The starting design was a 119-residue nanobody modelled against a mostly helical face of a STAS domain-containing protein from Alphaproteobacteria. All structures and binding outcomes described here were computed, not measured.

Target sequence: MVSVRKEAIVTIEGTLGVKDSKDIGQRLYEALDKHECVTIDVHEQAECSIGIVQIIISAQRTARHLGRELRLADTPSPAFKTILIRAGLLSPDGGARTEEEQFWVSSAAELDRELDGVTS

Starting nanobody: QVKLEESGGGLVQAGRSLRLSCAASEHLDDNFIMGWFRQAPGKERESVAVIYIGGDSTSYADSVKGRFTISRDNAKKTLYLQMNSLKPEDTAVYYCAAYKGYYSNRLSWGQGTQVTVSS

Structure prediction before any mutation:
Amino acid sequence: MVSVRKEAIVTIEGTLGVKDSKDIGQRLYEALDKHECVTIDVHEQAECSIGIVQIIISAQRTARHLGRELRLADTPSPAFKTILIRAGLLSPDGGARTEEEQFWVSSAAELDRELDGVTS
Amino acid sequence: QVKLEESGGGLVQAGRSLRLSCAASEHLDDNFIMGWFRQAPGKERESVAVIYIGGDSTSYADSVKGRFTISRDNAKKTLYLQMNSLKPEDTAVYYCAAYKGYYSNRLSWGQGTQVTVSS
Repeated sequence: MVSVRKEAIVTIEGTLGVKDSKDIGQRLYEALDKHECVTIDVHEQAECSIGIVQIIISAQRTARHLGRELRLADTPSPAFKTILIRAGLLSPDGGARTEEEQFWVSSAAELDRELDGVTS
Repeated sequence: QVKLEESGGGLVQAGRSLRLSCAASEHLDDNFIMGWFRQAPGKERESVAVIYIGGDSTSYADSVKGRFTISRDNAKKTLYLQMNSLKPEDTAVYYCAAYKGYYSNRLSWGQGTQVTVSS
């Protein structure tokens, strides 16, 4: 079964400064405005950058407002997982118990496999 | 997480119709992605039909296109699968699954309902 929804990938790479956060936020808004599903691909260099968590949380709010799907390309690296735990977005043991927490540990590839029914 | 419960399965003759229902534990809105899946004996579970955010984008397995229709009624908290022109190869346990697209990317699954189509 093949999805027919309009999709985009927004790649966030390199070490981000404060100025980059505005540009990335606008890129995410435009992608969500034009596509039914947006996947954010955060490369390791960007995972520990200032503001990355807030950029993604802002994109979640935009997706809810516009009625769009938002996904992360990959599960968090160990370093990013530590940041998420300290920010209170994951349980102290690194687990994901609430729906909000589950967003951060899911991946687009895993969800696509479940929707296609191959690995469930 | 949303809790899901399927109903409407049973034994039917080939060529006839069934409608499956999936009751949800919370109010459905346009931010849910929902689908029907099935697993025949000895086979892997496969996607049958998916309804995406907004309700206008749907996907169907090639084997059911033109015969099955997915729909939902948010006020009744119910997802439907209308199955027409049933064939013996449609025999399977049918599962409902759902998630919120902006918030959780993990499917919640129902327990399944058996559909058996006799020749």

Residues are numbered sequentially along each chain, not by an antibody scheme. The binder's CDR3 ran across the site: Y99 hydrogen-bonded to target E69, K100 formed a salt bridge with target E99, G101 paired its backbone with that of target L70, and Y102 lay against target A63 and R64. CDR2 reached the target's N-terminus, while framework residues F37 and S47 met target L115. Each mutant was compared with the baseline, the best design up to that point.

## Mutant 1: S104N

In our computational screen, S104N was predicted to leave binding about unchanged. This CDR3 serine had rested against target E99, whereas asparagine leaned on target R71, and binder N105 lost touch with target L111. The exchange appeared roughly even, and the starting design remained the baseline.

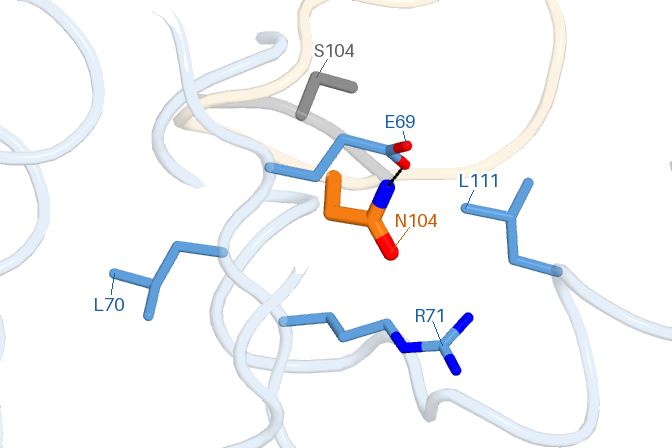
S104N near target E69, L70 and R71, with the old binder laid onto the new pose, the old side chain gray, the new one orange and target residues blue. These views use one predicted model apiece and draw its polar contacts as dashes; the discussion ignores those that don't recur across predictions.

## Mutant 2: N105R

The interaction made by the N105R mutant lost much of its predicted strength. The CDR3 asparagine had sat against target F103 and L111, and with arginine the binder could not be placed reliably. A long, charged side chain probably suited these hydrophobic neighbours poorly.

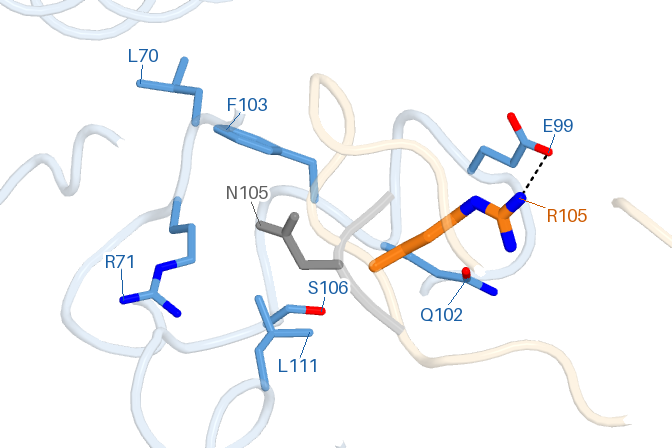
N105R with target Q102, F103, S106 and L111.

## Mutant 3: S59A

Against the baseline, S59A was predicted to win on binding, and it was carried forward. In CDR2, serine had touched target M1 and hydrogen-bonded to the backbone of target V2. Alanine instead nestled among target V4, V118 and T119.

Nearby, binder Y52 gained contact with target V4, and framework residues Y60 and K65 formed hydrogen bonds to target T119, although binder S47 gave up contacts with target M1, L115 and D116. Removing the hydroxyl may have let the target's C-terminal tail settle against a small, nonpolar surface.

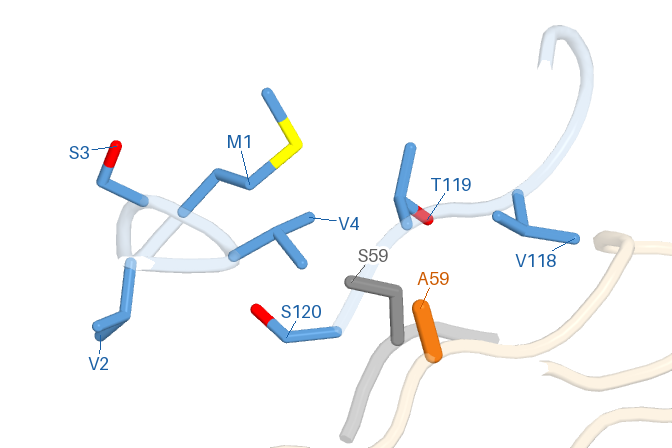
S59A with target M1, V2, V4, V118 and T119.

## Mutant 4: S104L

Swapping in S104L was predicted to leave the nanobody a much weaker binder. In the new baseline, S104 touched target R71 and hydrogen-bonded to the backbone of target L70 through both its own backbone and its hydroxyl. Leucine only grazed target Q102, and binder N105 lost its contacts with target E99 and Q102. A bulkier side chain with no hydroxyl probably pulled this part of CDR3 off the target strand.

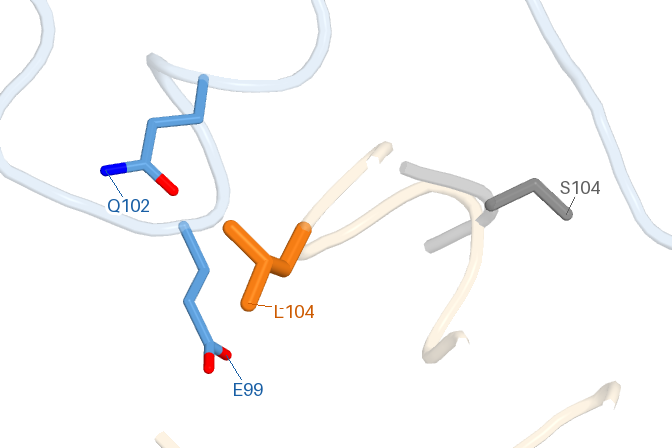
S104L near target E99 and Q102, with the old binder laid onto the new pose.

## Mutant 5: I33L, Y103M, S104Y

The screen predicted that I33L, Y103M and S104Y together would weaken binding greatly. I33 in CDR1 had touched target E69, while in CDR3, Y103 had covered target Q60, E99 and E100 and S104 had bonded to target L70. No dependable complex emerged. Bulk at binder position 104 was a plausible cause, given the leucine result, but the substitutions could not be separated.

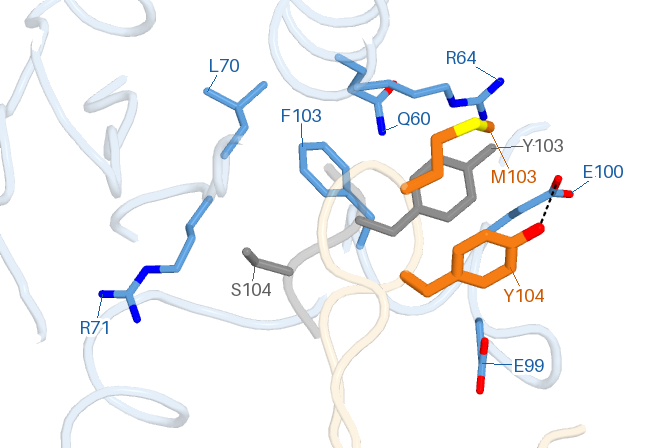
Y103M and S104Y with target Q60, L70, R71, E99 and E100.

## Mutant 6: I33V

The modelled interaction of the I33V mutant kept about the strength of the baseline. Valine, one carbon shorter, only brushed target E69, and binder Y99 gained contact with target L111. Close packing by this CDR1 residue seemed to matter little, and the baseline kept its isoleucine.

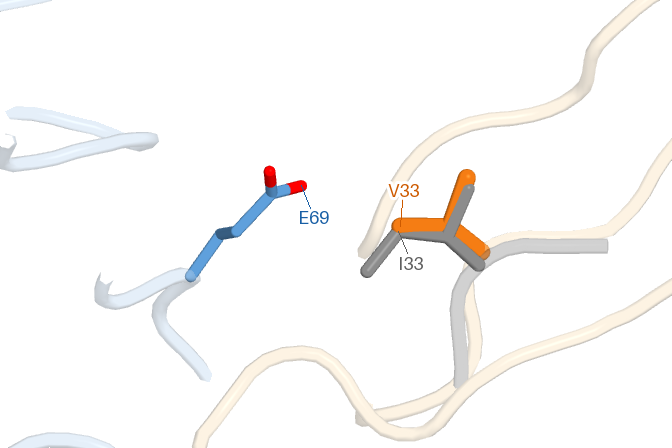
I33V beside target E69.

## Mutant 7: Y103K

Compared with the baseline, Y103K lost on predicted binding. Lysine formed salt bridges with target E99 and E100 but gave up the tyrosine's contact with target Q60. Among other shifts, binder I53 left target G67 and R68. Exposed salt bridges often yield little because water already solvates the charges well, and these apparently did not repay the loss of the broad aromatic ring.

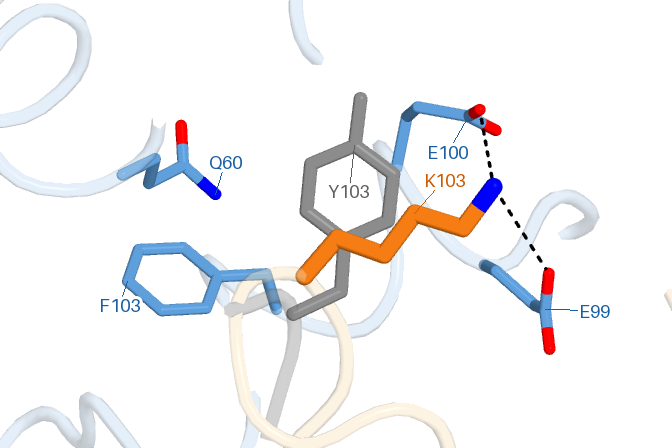
Y103K with target Q60, E99, E100 and F103.

## Mutant 8: G101A

Introducing G101A gave a weaker predicted binder. Alanine kept the backbone hydrogen bond to target L70 and added contact with target E69, so the contacts did not explain the loss. One possibility is that CDR3 needed a backbone shape here that glycine adopts more easily.

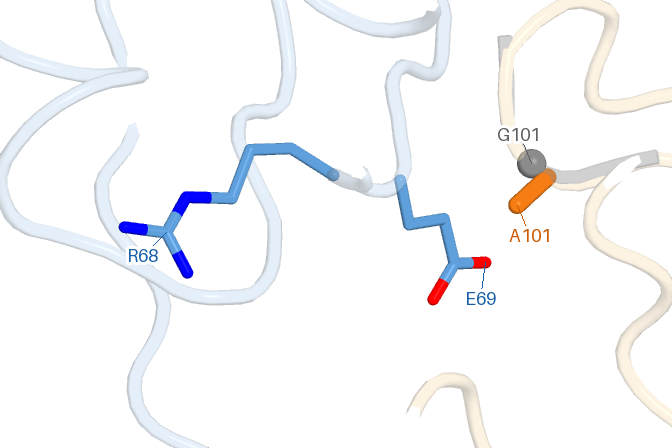
G101A beside target R68 and E69.

## Mutant 9: Y99G

In the screen, Y99G was predicted to weaken binding sharply. This CDR3 tyrosine had both pressed against target E69 and hydrogen-bonded to it, whereas glycine made no lasting contact. Binder S104 also lost its side-chain bond to target L70 and its contact with target R71. New contacts, including a salt bridge from binder R45 to target E114, did not compensate. The ring may have braced the loop as well as gripping the target.

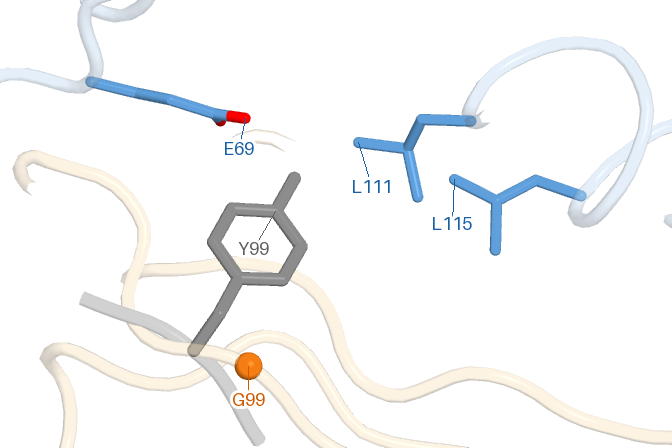
Y99G with target E69, L111 and L115.

## Mutant 10: V50I, I53L, N105S

With V50I, I53L and N105S, the computed interaction gained strength over the baseline. In CDR2, I50 kept the contact with target V118 using a larger hydrophobic side chain, while L53 no longer held target G67, R68 and E69. In CDR3, S105 still touched target Q102 but lacked the asparagine's hydrogen bond to the backbone of target E99.

Binder Y99 gained target L111 and L115, and binder I33 left target E69. Better seating against those leucines may have outweighed the losses, though no single substitution could be credited. All three joined S59A in the baseline.

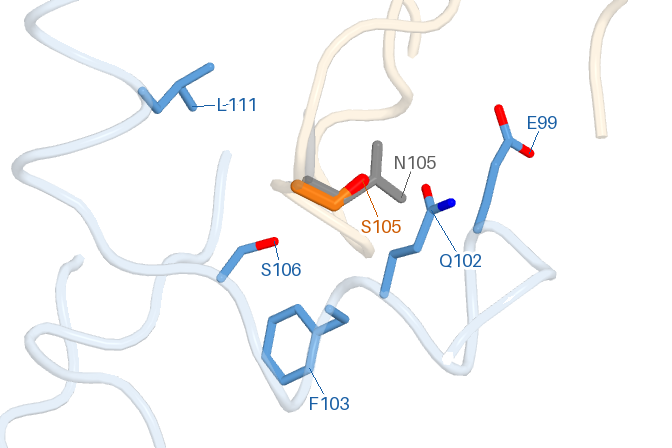
N105S with target E99, Q102, F103, S106 and L111.

## Mutant 11: N31D, S104Y, L107K

Against this baseline, N31D, S104Y and L107K were predicted to lose heavily on binding. N31 in CDR1 had touched target R64. In CDR3, S104 had hydrogen-bonded to target E69 and L70, and L107 had lain against target E114. The new charges looked complementary to their former neighbours, yet the mutant had no trustworthy binding mode. Tyrosine may have crowded the serine's site, although it was not tested alone.

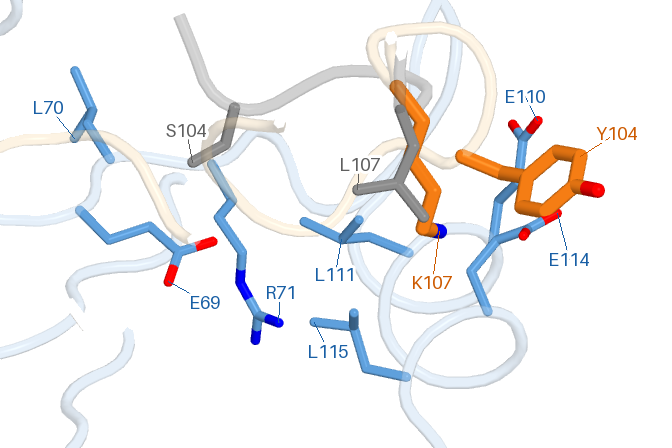
S104Y and L107K near target E69, L70, R71 and E114, with the mutant laid onto the earlier design's pose.

## Mutant 12: K100R, S104N, R106I

Swapping K100R, S104N and R106I into CDR3 was predicted to make a far weaker binder. R100 kept the salt bridge to target E99, and I106 met target E114 where the arginine had only skimmed the target. N104 touched target R71 and L111 but lacked the serine's hydrogen bonds to target E69 and L70.

S104N had been neutral in the starting design, where those bonds were absent. It may have cost more once they had formed, or the other substitutions may have been responsible.

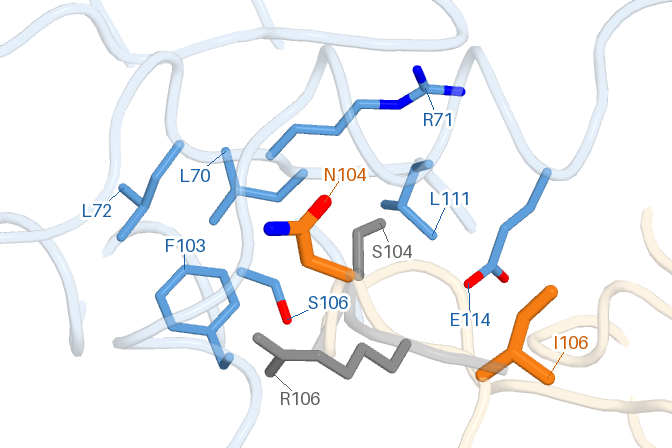
S104N and R106I with target L70, R71, L111 and E114.

## Mutant 13: D30L, Y52G, Y102D

Our screen predicted much weaker binding for D30L, Y52G and Y102D, and left the complex unresolved. D30 in CDR1 had scarcely reached target G67, but Y52 in CDR2 had covered target V4 and R5, and Y102 in CDR3 had covered target A63 and R64. Removing both rings probably stripped away substantial packing surface.

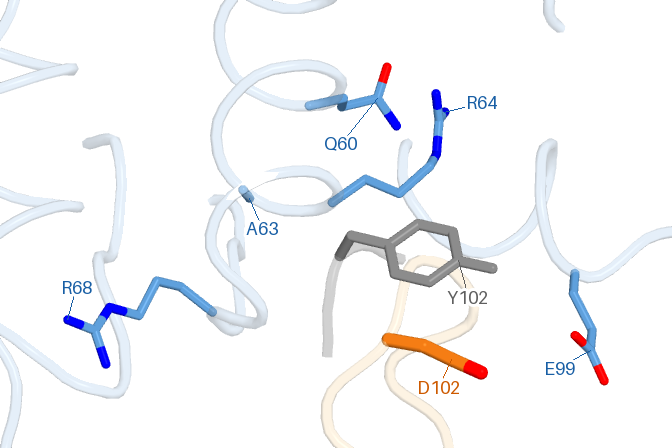
Y102D with target Q60, A63, R64 and R68.

## Mutant 14: G54Q, Y102H, L107P

The modelled interaction of the G54Q, Y102H and L107P mutant fell far below the baseline, and its geometry was uncertain. Glutamine added bulk in CDR2 near target G67, histidine offered target A63 and R64 a smaller, more polar ring, and proline constrained the CDR3 backbone where leucine had met target E114. Any of these could have contributed.

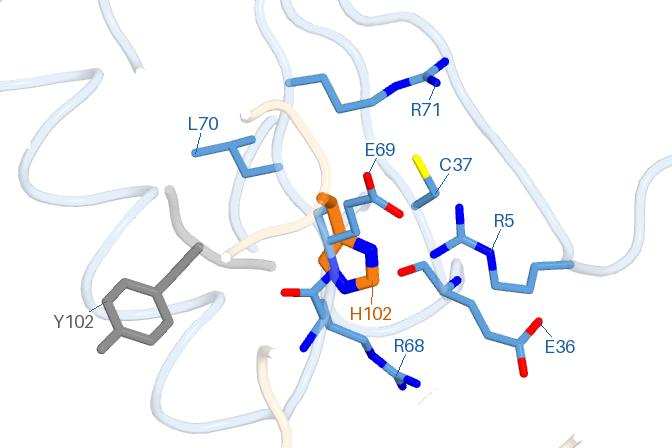
Y102H with target R68, E69, L70 and R71, with the mutant laid onto the earlier design's pose.

## Mutant 15: N31E

Set against the baseline, N31E lost by a wide margin in predicted binding. The CDR1 asparagine had rested against target R64, so glutamate might have offered a salt bridge, but no reliable placement was found. The contacts left this unexplained. Either the extra length or the negative charge may have been unwelcome.

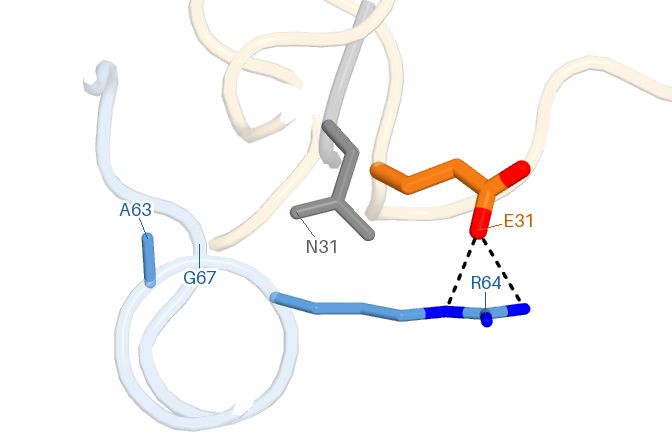
N31E with target A63, R64 and G67.

## Mutant 16: Y52F, A59Y, Y102Q

Substituting Y52F, A59Y and Y102Q left a much weaker predicted binder with no well-defined position on the target. Phenylalanine removed a hydroxyl near target V4 and R5, and glutamine removed the ring beside target A63 and R64. Tyrosine may also have been too large for the alanine's place among target V4, V118 and T119, but its share of the loss was unknown.

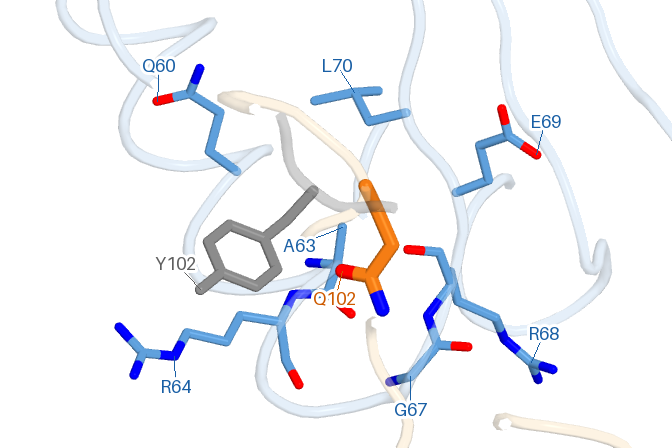
Y102Q near target Q60, A63 and R64, with the mutant laid onto the earlier design's pose.

## Mutant 17: Y102Q, Y103I, S105T

Y102Q, Y103I and S105T were computed to weaken binding severely, and no credible arrangement emerged. The adjacent CDR3 tyrosines had spanned target Q60, A63, R64, E99 and E100, with Y103 hydrogen-bonding to the last of these. Their replacements probably could not cover that surface, while threonine added a branch beside target Q102.

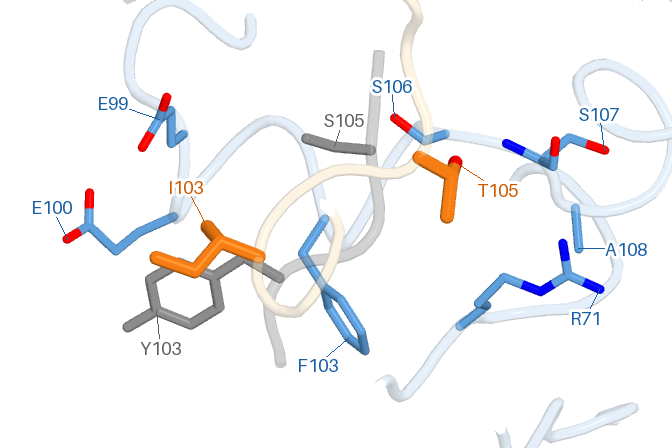
S105T and Y103I with target R71, E99, E100 and F103.

## Mutant 18: I50E, G101L, S104N

The interaction made with I50E, G101L and S104N lost a great deal of predicted strength and could not be modelled with confidence. Glutamate put a charge where isoleucine had met hydrophobic target V118. Leucine replaced a glycine at which even alanine had been unfavorable, and asparagine replaced the serine bonded to target E69 and L70. Each was a plausible liability.

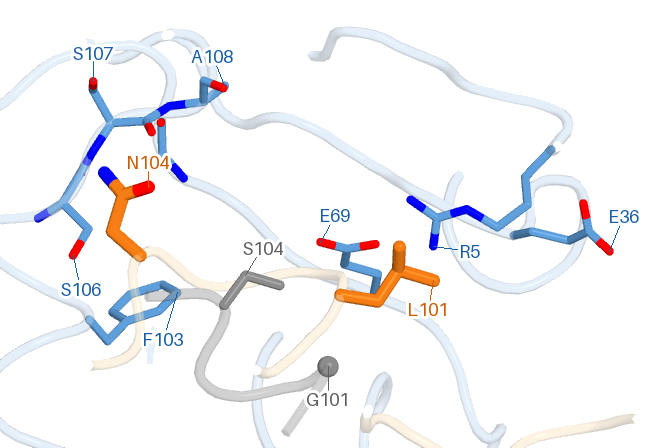
S104N and G101L with target E69, L72 and F103, with the mutant laid onto the earlier design's pose.

## Mutant 19: Y102V

Against the baseline, Y102V was predicted to lose badly on binding. Tyrosine had lain across target A63 and R64, and with valine the binder found no convincing fit. This single substitution suggested that a short, branched side chain could not stand in for the ring, in keeping with the combinations that carried aspartate, histidine or glutamine here.

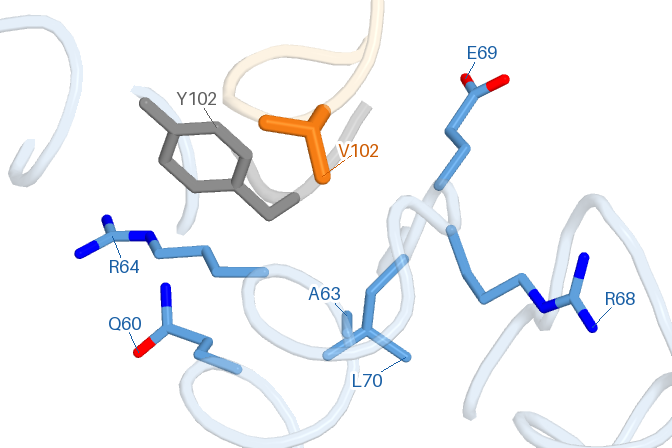
Y102V with target Q60, A63, R64 and L70.

## The final design and what the target favors

The best design was mutant 10, which carried V50I, I53L, S59A and N105S. Its predicted binding was far better than that of the starting design, and its interface was modelled with confidence.

Final nanobody: QVKLEESGGGLVQAGRSLRLSCAASEHLDDNFIMGWFRQAPGKERESVAIIYLGGDSTAYADSVKGRFTISRDNAKKTLYLQMNSLKPEDTAVYYCAAYKGYYSSRLSWGQGTQVTVSS

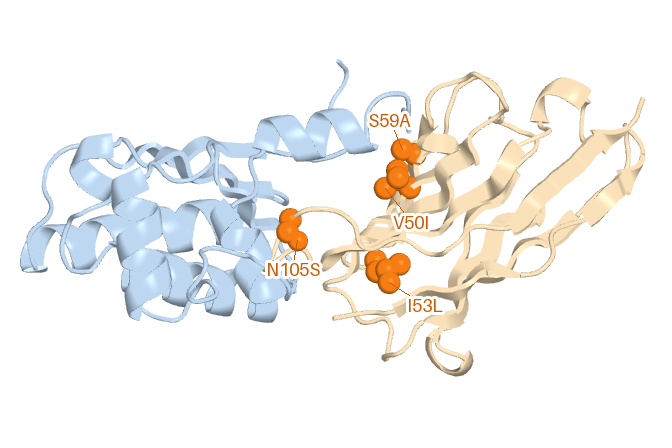
The whole final complex, with the target pale blue, the binder pale orange and side chains that differ from the start as orange spheres.

The predictions favored a CDR3 that combined aromatic coverage with small residues along the target strand. Tyrosine was preferred at binder position 99, against target E69, L111 and L115; at 102, against target A63 and R64; and at 103, against target Q60, E99 and E100. Binder G101 and S104 supplied the hydrogen bonds to target L70, and position 105 accepted a compact polar residue such as serine or asparagine. Binder K100 kept its salt bridge to target E99, though it was never varied alone.

In CDR2, the predictions favored alanine at 59 and were consistent with a hydrophobic residue at 50, both facing target V118, with framework Y60 and K65 bonding to the target's tail. They argued against removing the CDR3 tyrosines, enlarging G101, or placing bulky side chains at binder positions 104 and 105. They also discouraged adding a charge merely because an opposite one lay nearby: both Y103K and N31E weakened predicted binding.